The target is a 4Fe-4S ferredoxin-type domain-containing protein from Bacillota: MNKQKGFLINLDKCIGCKGCEMACQNEHRLLEKRRRKITGFDDRQRDVSGFISMACNHCESPACIAVCPKHCFKKRRNGIVFHDALHCSGCKSCVGACPFGAPKYITITGKVDKCNMCAERLEHGLQPACTSSCITGALSLINLSANENMYCRLPANIKMAQFTKPSVRFILPNKPKQYWLKADKSGEEGLT

The starting design is a 63-residue minibinder: GIKRDLEEIAELMLEIGYSPEMVRGMVKDVKKAVDELPTLEEKQRRLMKAKITLQFIKRLLNQ

Predicted structure:
Amino acid sequence: MNKQKGFLINLDKCIGCKGCEMACQNEHRLLEKRRRKITGFDDRQRDVSGFISMACNHCESPACIAVCPKHCFKKRRNGIVFHDALHCSGCKSCVGACPFGAPKYITITGKVDKCNMCAERLEHGLQPACTSSCITGALSLINLSANENMYCRLPANIKMAQFTKPSVRFILPNKPKQYWLKADKSGEEGLT
Amino acid sequence: GIKRDLEEIAELMLEIGYSPEMVRGMVKDVKKAVDELPTLEEKQRRLMKAKITLQFIKRLLNQ
């Protein structure tokens, strides 16, 4: 049975401790770039702020698969988008094509790297390193087909590309009486 | 107890280098996440995970 896995990100629970970043760095011995990164957000109009932990979204229609000339990206039946670094030429086409910036070029290897949902850990019945380290449970892994209507596809006031059909879901933070997703700042750069 | 565990978590956060203001907010949110859990066993597991994760962060920063 083909079941799409995805990260669930509870924006109301994330405390910004970066345990998920450090666990990912340690598990995969990452030296140069990070697969998972916490960024802050602040919506002064709604008086809501917090943190969001993002990595590869293991999309249903991945731009990285579409553009790779060496066909190094493959989508597995559980929904994981894999990168075969052995055949990667380092051309960076995927770096430019991914709207989330998930593939990273690694100068030391001359190849691209990205989150693989900790596939090896999953094969041994373990959680991904990032979700296993999460202090509040803000970051977890779910089966999307079983939870299709329970969670938001967009984080609050943060724009996020949808054309790749990202396999990430959100629980929005509690809001004052007039909380809604607005595009009034849609022409600005993303969060920094 | 749960209160003692939260105090240990706060101490670990301070040792890692978070400001006292940040630690107060972080511990409040950890307590909220623990309070949502239905059983004492689940609460205890979450608190143990929090301490393990913070000890891990501390070790990595001291390398």

The binder's second and third helices cover a target loop carrying Lys13, Ile15 and Cys17, a helix carrying Gly19, Met22 and Ala23, and the stretch from Ser132 to Thr136. Every structure and outcome here is computed, and nothing is measured.

Each candidate is built on the best design so far, the reference. Swapped residues are the binder's, and the residues they touch are the target's.

Q: Glu21 has no steady contact, and Leu60 grazes target Met22. What's the predicted binding outcome of Glu21→Val/Leu60→Met?

A: A large improvement, and both swaps are kept. Val21 brushes Tyr179, Met60 packs against target Met22, and binder Lys49 gains a hydrogen bond to Ser132's backbone. Methionine's longer reach may help, though the swaps share the credit.

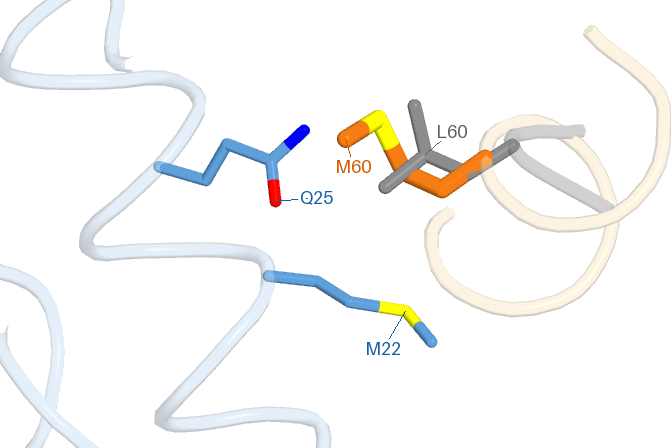
Leu60→Met by target Met22 and Gln25, with the old side chain overlaid in gray, the new in orange and the target in blue. These views use one predicted model apiece and draw its polar contacts as dashes; a bond that most other predictions lack is treated as absent in the text.

Q: Consider Met22→Ser/Leu54→Met, at residues touching Ala183 and Ile135 respectively. Does it raise, lower or preserve predicted binding?

A: Lowers it. Ser22 meets Tyr179 and hydrogen-bonds to Trp180's backbone, Met54 shifts to Cys17, and binder Tyr18 loses Leu191. Binder Arg46 picks up Ile135, but perhaps covers it less well than leucine.

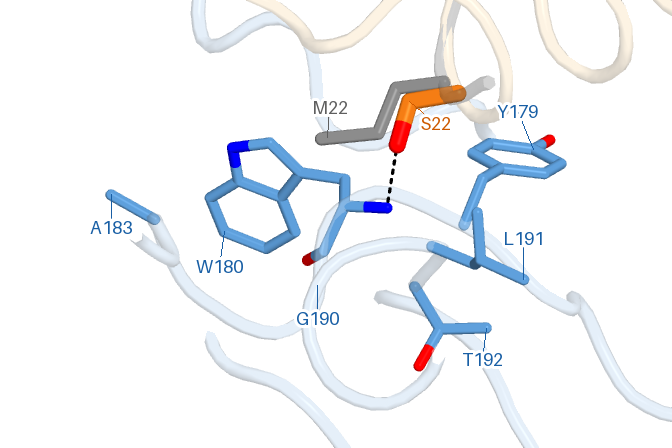
Met22→Ser near target Tyr179, Trp180 and Ala183.

Q: Glu36 forms a salt bridge with Lys13, and Arg46 hydrogen-bonds to Thr136's backbone. Is it true that Glu36→Lys/Arg46→Lys would leave binding unaffected?

A: No, predicted binding drops sharply, and no reliable bound structure emerges. Lys36 would probably repel Lys13, and lysine may not reproduce arginine's hydrogen bond.

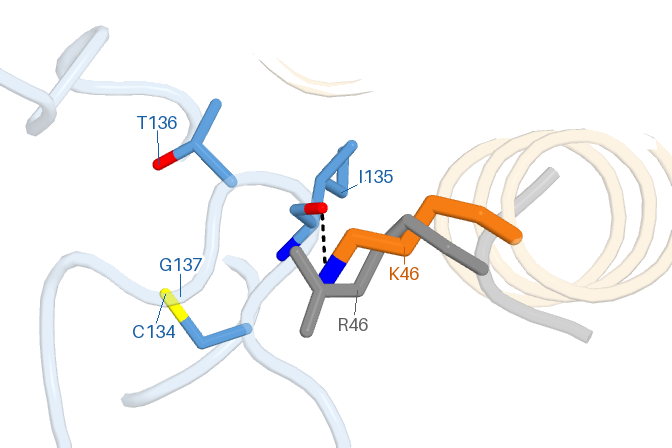
Arg46→Lys near target Ile135 and Thr136.

Q: Lys32 pairs with Asp12. In the third helix, Phe56 touches target Met22, Ala23 and Asn26, and Ile57 touches target Cys17, Gly19 and Met22. True or false: Lys32→Arg/Phe56→Met/Ile57→Met would boost affinity.

A: True, predicted affinity goes up, and this becomes the reference. Arg32 sits near like-charged Lys175, Met56 loses Asn26, and Met57 loses Cys17. These contacts don't explain the gain, though flexible methionines may fit the target helix better.

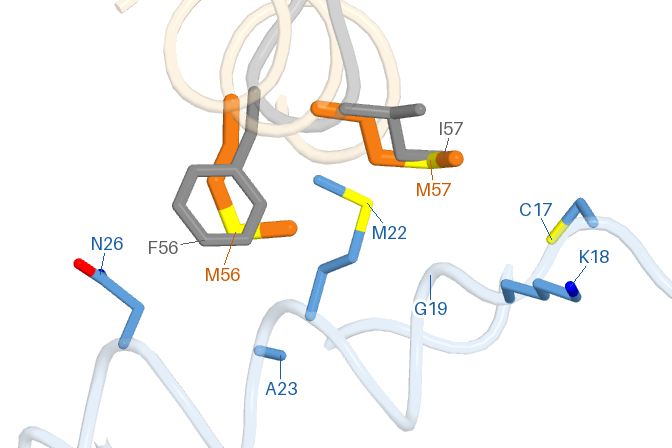
Ile57→Met and Phe56→Met by target Gly19, Met22 and Ala23.

Q: Val21 skims Tyr179 and Leu191, Met26 lies against Ile15, Cys17 and Tyr179, and Leu61 meets target Met22. How would Val21→Leu/Met26→Val/Leu61→Ile change the interaction?

A: It is predicted to weaken greatly, leaving the binder's placement uncertain. Valine is probably too short to span Met26's partners, and both valine and isoleucine favor helices less than the residues they replace.

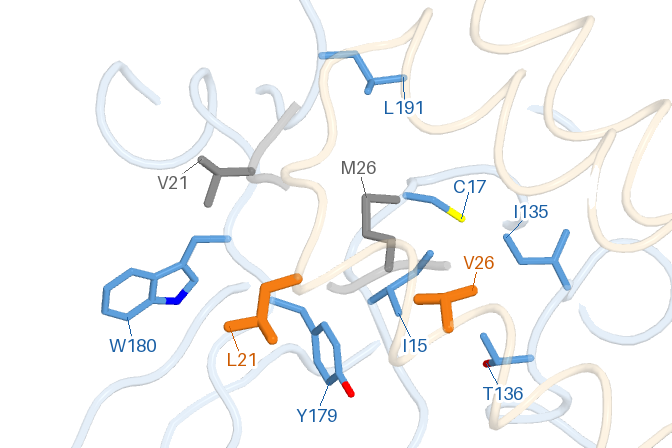
Met26→Val and Val21→Leu near target Ile15, Cys17 and Tyr179.

Q: Asp29 touches Ile15, pairs with Lys177 and hydrogen-bonds to Tyr179, while Leu61 rests on target Met22. In what direction, if any, would Asp29→Asn/Leu61→Phe move binding?

A: Steeply downward, by prediction. Asn29 keeps only Ile15, binder Met26 loses Tyr179, and Phe61 still meets target Met22. Losing the charge that holds Lys177 is a plausible cause.

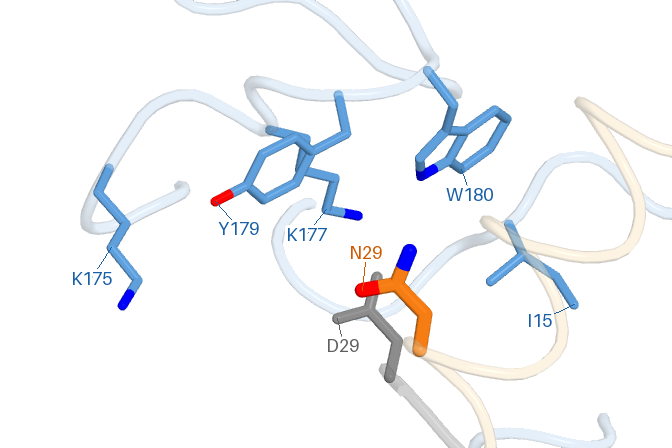
Asp29→Asn by target Ile15, Lys177 and Tyr179.

Q: Val21 lightly touches Tyr179 and Leu191, and Arg32 lies near Lys175. What's the predicted outcome of Val21→Leu/Arg32→Lys?

A: No meaningful shift, so the reference stays. Leu21 grazes Tyr179, and Lys32 grazes Asp12. Both positions seem tolerant, which points toward the methionines for the previous gain and away from Leu21 for the earlier loss.

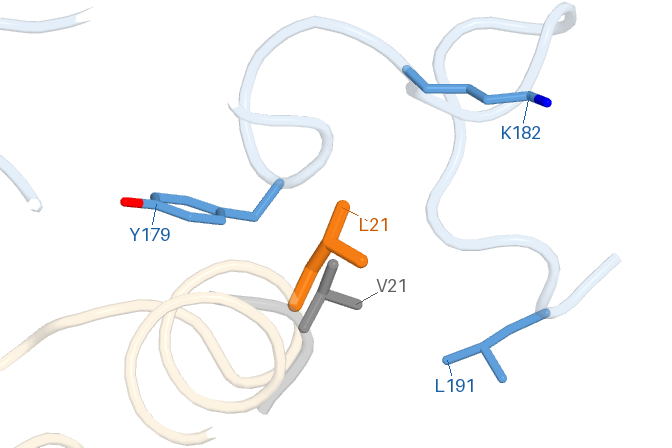
Val21→Leu near target Tyr179 and Leu191.

Q: Consider Asp29→Tyr/Ala50→Gly/Met56→Lys. Asp29 holds Lys177 and Tyr179, Ala50 touches Ile135, and Met56 covers target Met22 and Ala23. Is predicted binding raised, lowered or preserved?

A: Greatly lowered, with no dependable docking. Any swap could be responsible: tyrosine removes the salt bridge, glycine loosens a helix, and lysine puts charge on a nonpolar patch.

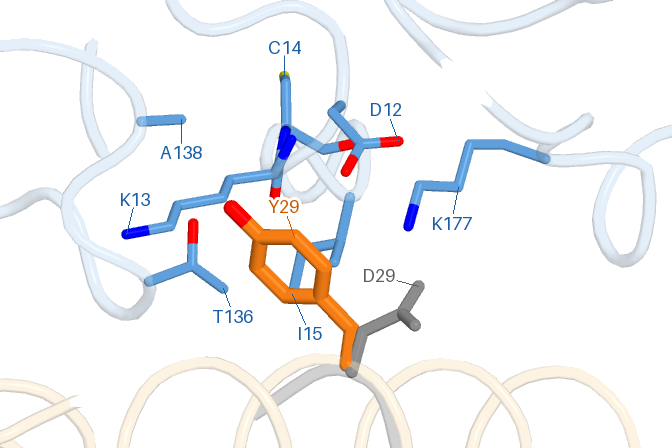
Asp29→Tyr, laid onto the reference pose, near target Ile15 and Lys177.

Q: Glu36 pairs with Lys13, and Ala50 sits against Ile135. Is it true that Glu36→Gln/Ala50→Ser would leave binding unaffected?

A: No, binding is expected to drop. Gln36 only brushes Lys13, and binder Lys49 stops packing against Ser132. Ser50 keeps Ile135 and hydrogen-bonds to its backbone, but this apparently cannot offset the lost salt bridge.

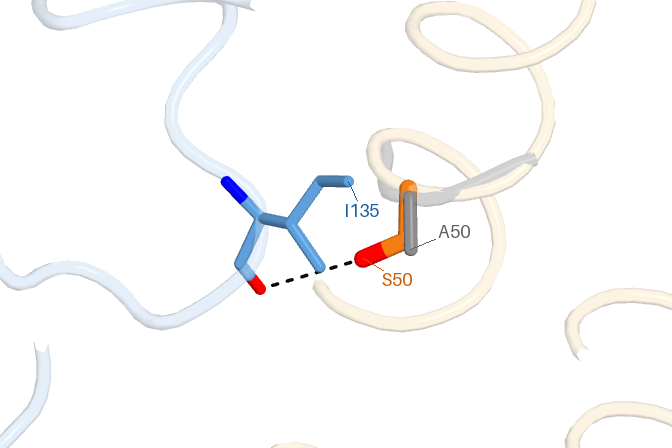
Ala50→Ser against target Ile135.

Q: Tyr18, in a binder loop, hydrogen-bonds to Cys17's backbone and touches Trp180. Glu36 holds Lys13, and Ala50 meets Ile135. True or false: Tyr18→Val/Glu36→Tyr/Ala50→Gln would boost affinity.

A: False; predicted affinity falls far, and the complex cannot be modelled reliably. The ring and the acid both go, and glutamine may crowd Ile135.

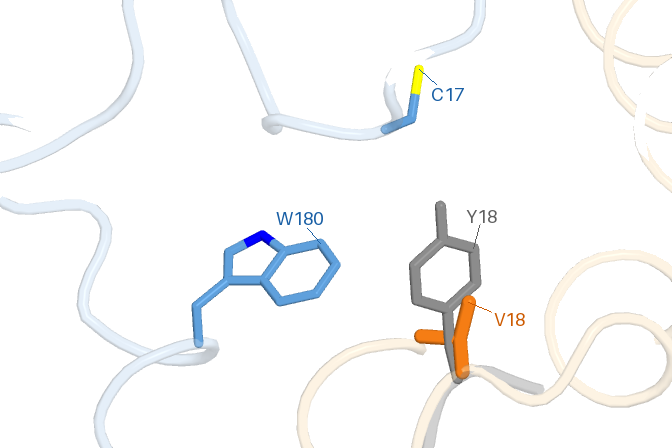
Tyr18→Val, laid onto the reference pose, by target Cys17 and Trp180.

Q: Binder Met22 now lies against Trp180, and Lys49 against Ser132. How would Met22→Trp/Lys49→Arg change the interaction?

A: It likely wouldn't, the prediction says, and neither swap is kept. Trp22 spreads over Phe51, Tyr179, Trp180, Glu189 and Gly190, and Arg49 hydrogen-bonds to Ser132's backbone. Binder Gly17 and Ser19 add hydrogen bonds to the target's tail. That tail may be too mobile to reward extra contact.

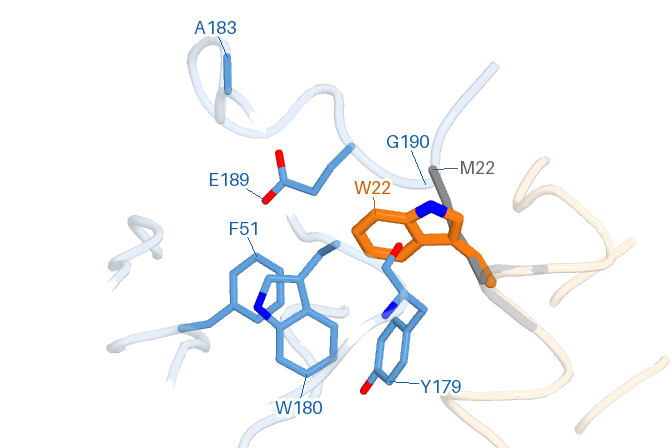
Met22→Trp among target Phe51, Tyr179 and Trp180.

Q: Binder Met22 touches Trp180, and Val30, in the second helix, touches Ile135. In what direction, if any, would Met22→Leu/Val30→Arg move predicted binding?

A: Far downward, without a trustworthy bound arrangement. Arg30 is the likelier cause, since it would press a long, charged side chain against hydrophobic Ile135.

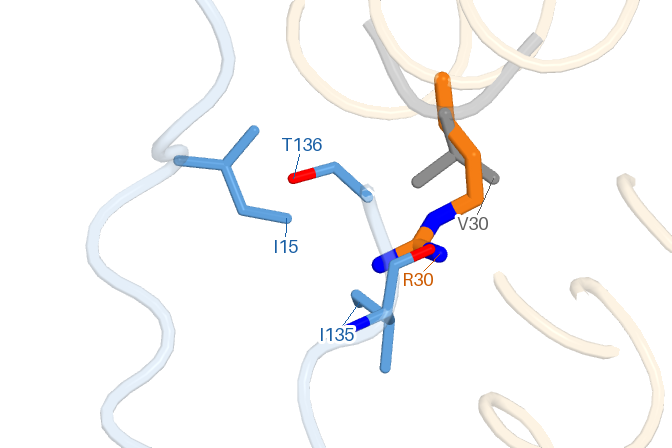
Val30→Arg, laid onto the reference pose, near target Ile15 and Ile135.

Q: Tyr18 contacts Cys17 and Trp180, and Ser19 skims Thr192. Thr53 hydrogen-bonds to Ser133's backbone and touches Ile135. What's the predicted outcome of Tyr18→Arg/Ser19→Ala/Thr53→Ser?

A: A large reduction, with the binding geometry in doubt. Arginine may suit the nonpolar surroundings poorly, and serine lacks the methyl group that probably helps cover Ile135.

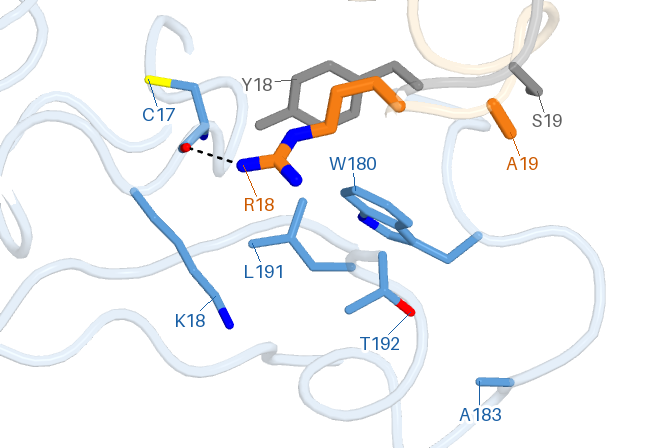
Tyr18→Arg and Ser19→Ala near target Cys17, Trp180 and Thr192.

Q: Consider Tyr18→Phe/Met22→Asn. Both old residues touch Trp180, and Tyr18 hydrogen-bonds to Cys17's backbone. Does this raise, lower or preserve predicted binding?

A: Raises it, and both swaps are kept. Phe18 nestles against Cys17 and Leu191, Asn22 meets Tyr179, and binder Asp29 leaves Ile15. The ring seems to matter more than its hydroxyl, though Asn22 may contribute.

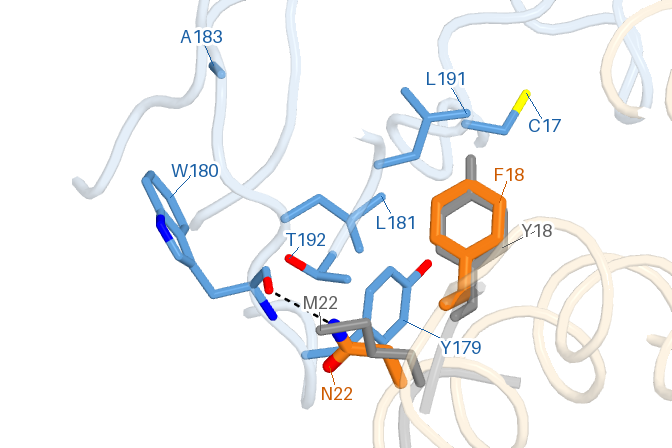
Tyr18→Phe and Met22→Asn by target Cys17, Tyr179 and Leu191.

Q: Phe18 touches Cys17 and Leu191, Arg46 hydrogen-bonds to Thr136's backbone, and Met57 covers target Gly19 and Met22. Is it true that Phe18→Leu/Arg46→Asn/Met57→Ile would leave binding unaffected?

A: No, predicted binding drops heavily. Leu18 loses Cys17, Asn46 bonds to Ile135's backbone instead, and Ile57 keeps the same partners. Binder Lys49 trades Ser132 for Cys134's backbone. The shorter side chains at 18 and 46 may lack the necessary reach.

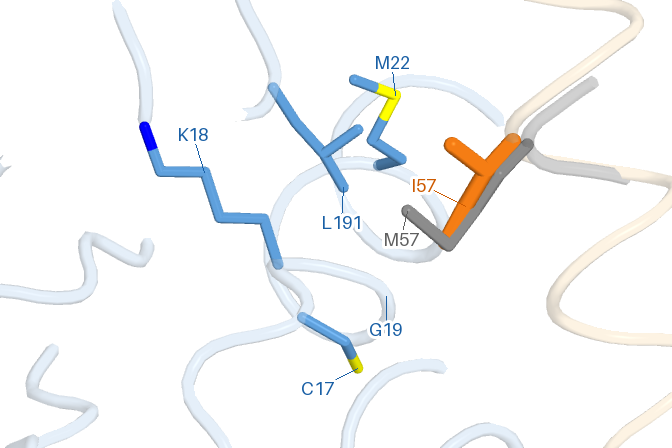
Met57→Ile by target Gly19 and Met22.

The best design, with a confidently modelled interface and far better predicted binding than the start, carries Tyr18→Phe/Glu21→Val/Met22→Asn/Lys32→Arg/Phe56→Met/Ile57→Met/Leu60→Met: GIKRDLEEIAELMLEIGFSPVNVRGMVKDVKRAVDELPTLEEKQRRLMKAKITLQMMKRMLNQ

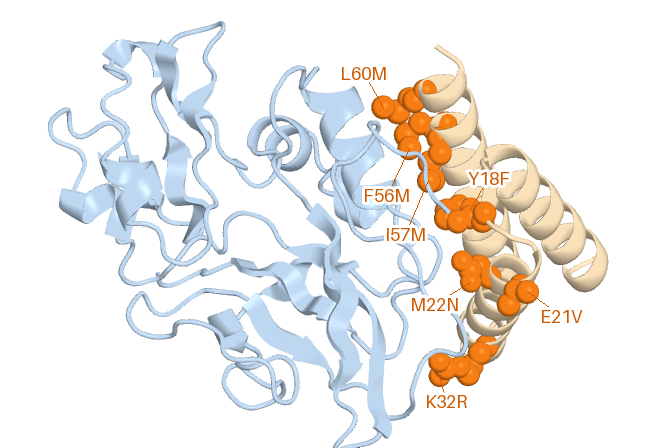
The final complex, with the target pale blue, the binder pale orange and the changed side chains as orange spheres.

Because swaps always come in groups, each position's preference is an inference. The predictions favor a hydrophobic center: binder Val30, Ala50, Thr53 and Leu54 around target Ile135, and binder methionines at 56, 57 and 60, with Leu61, over target Met22. Near target Cys17, they favor an aromatic ring at binder position 18 and a long nonpolar side chain at 26.

Around that center, they favor acids at binder positions 29 and 36, facing target Lys177 and Lys13, and binder Arg46 reaching target Thr136's backbone. Binder positions 21, 22, 32 and 49 appear more forgiving. They disfavor removing those acids, putting charge on the hydrophobic patches, and shortening the side chains at 18, 26 or 46.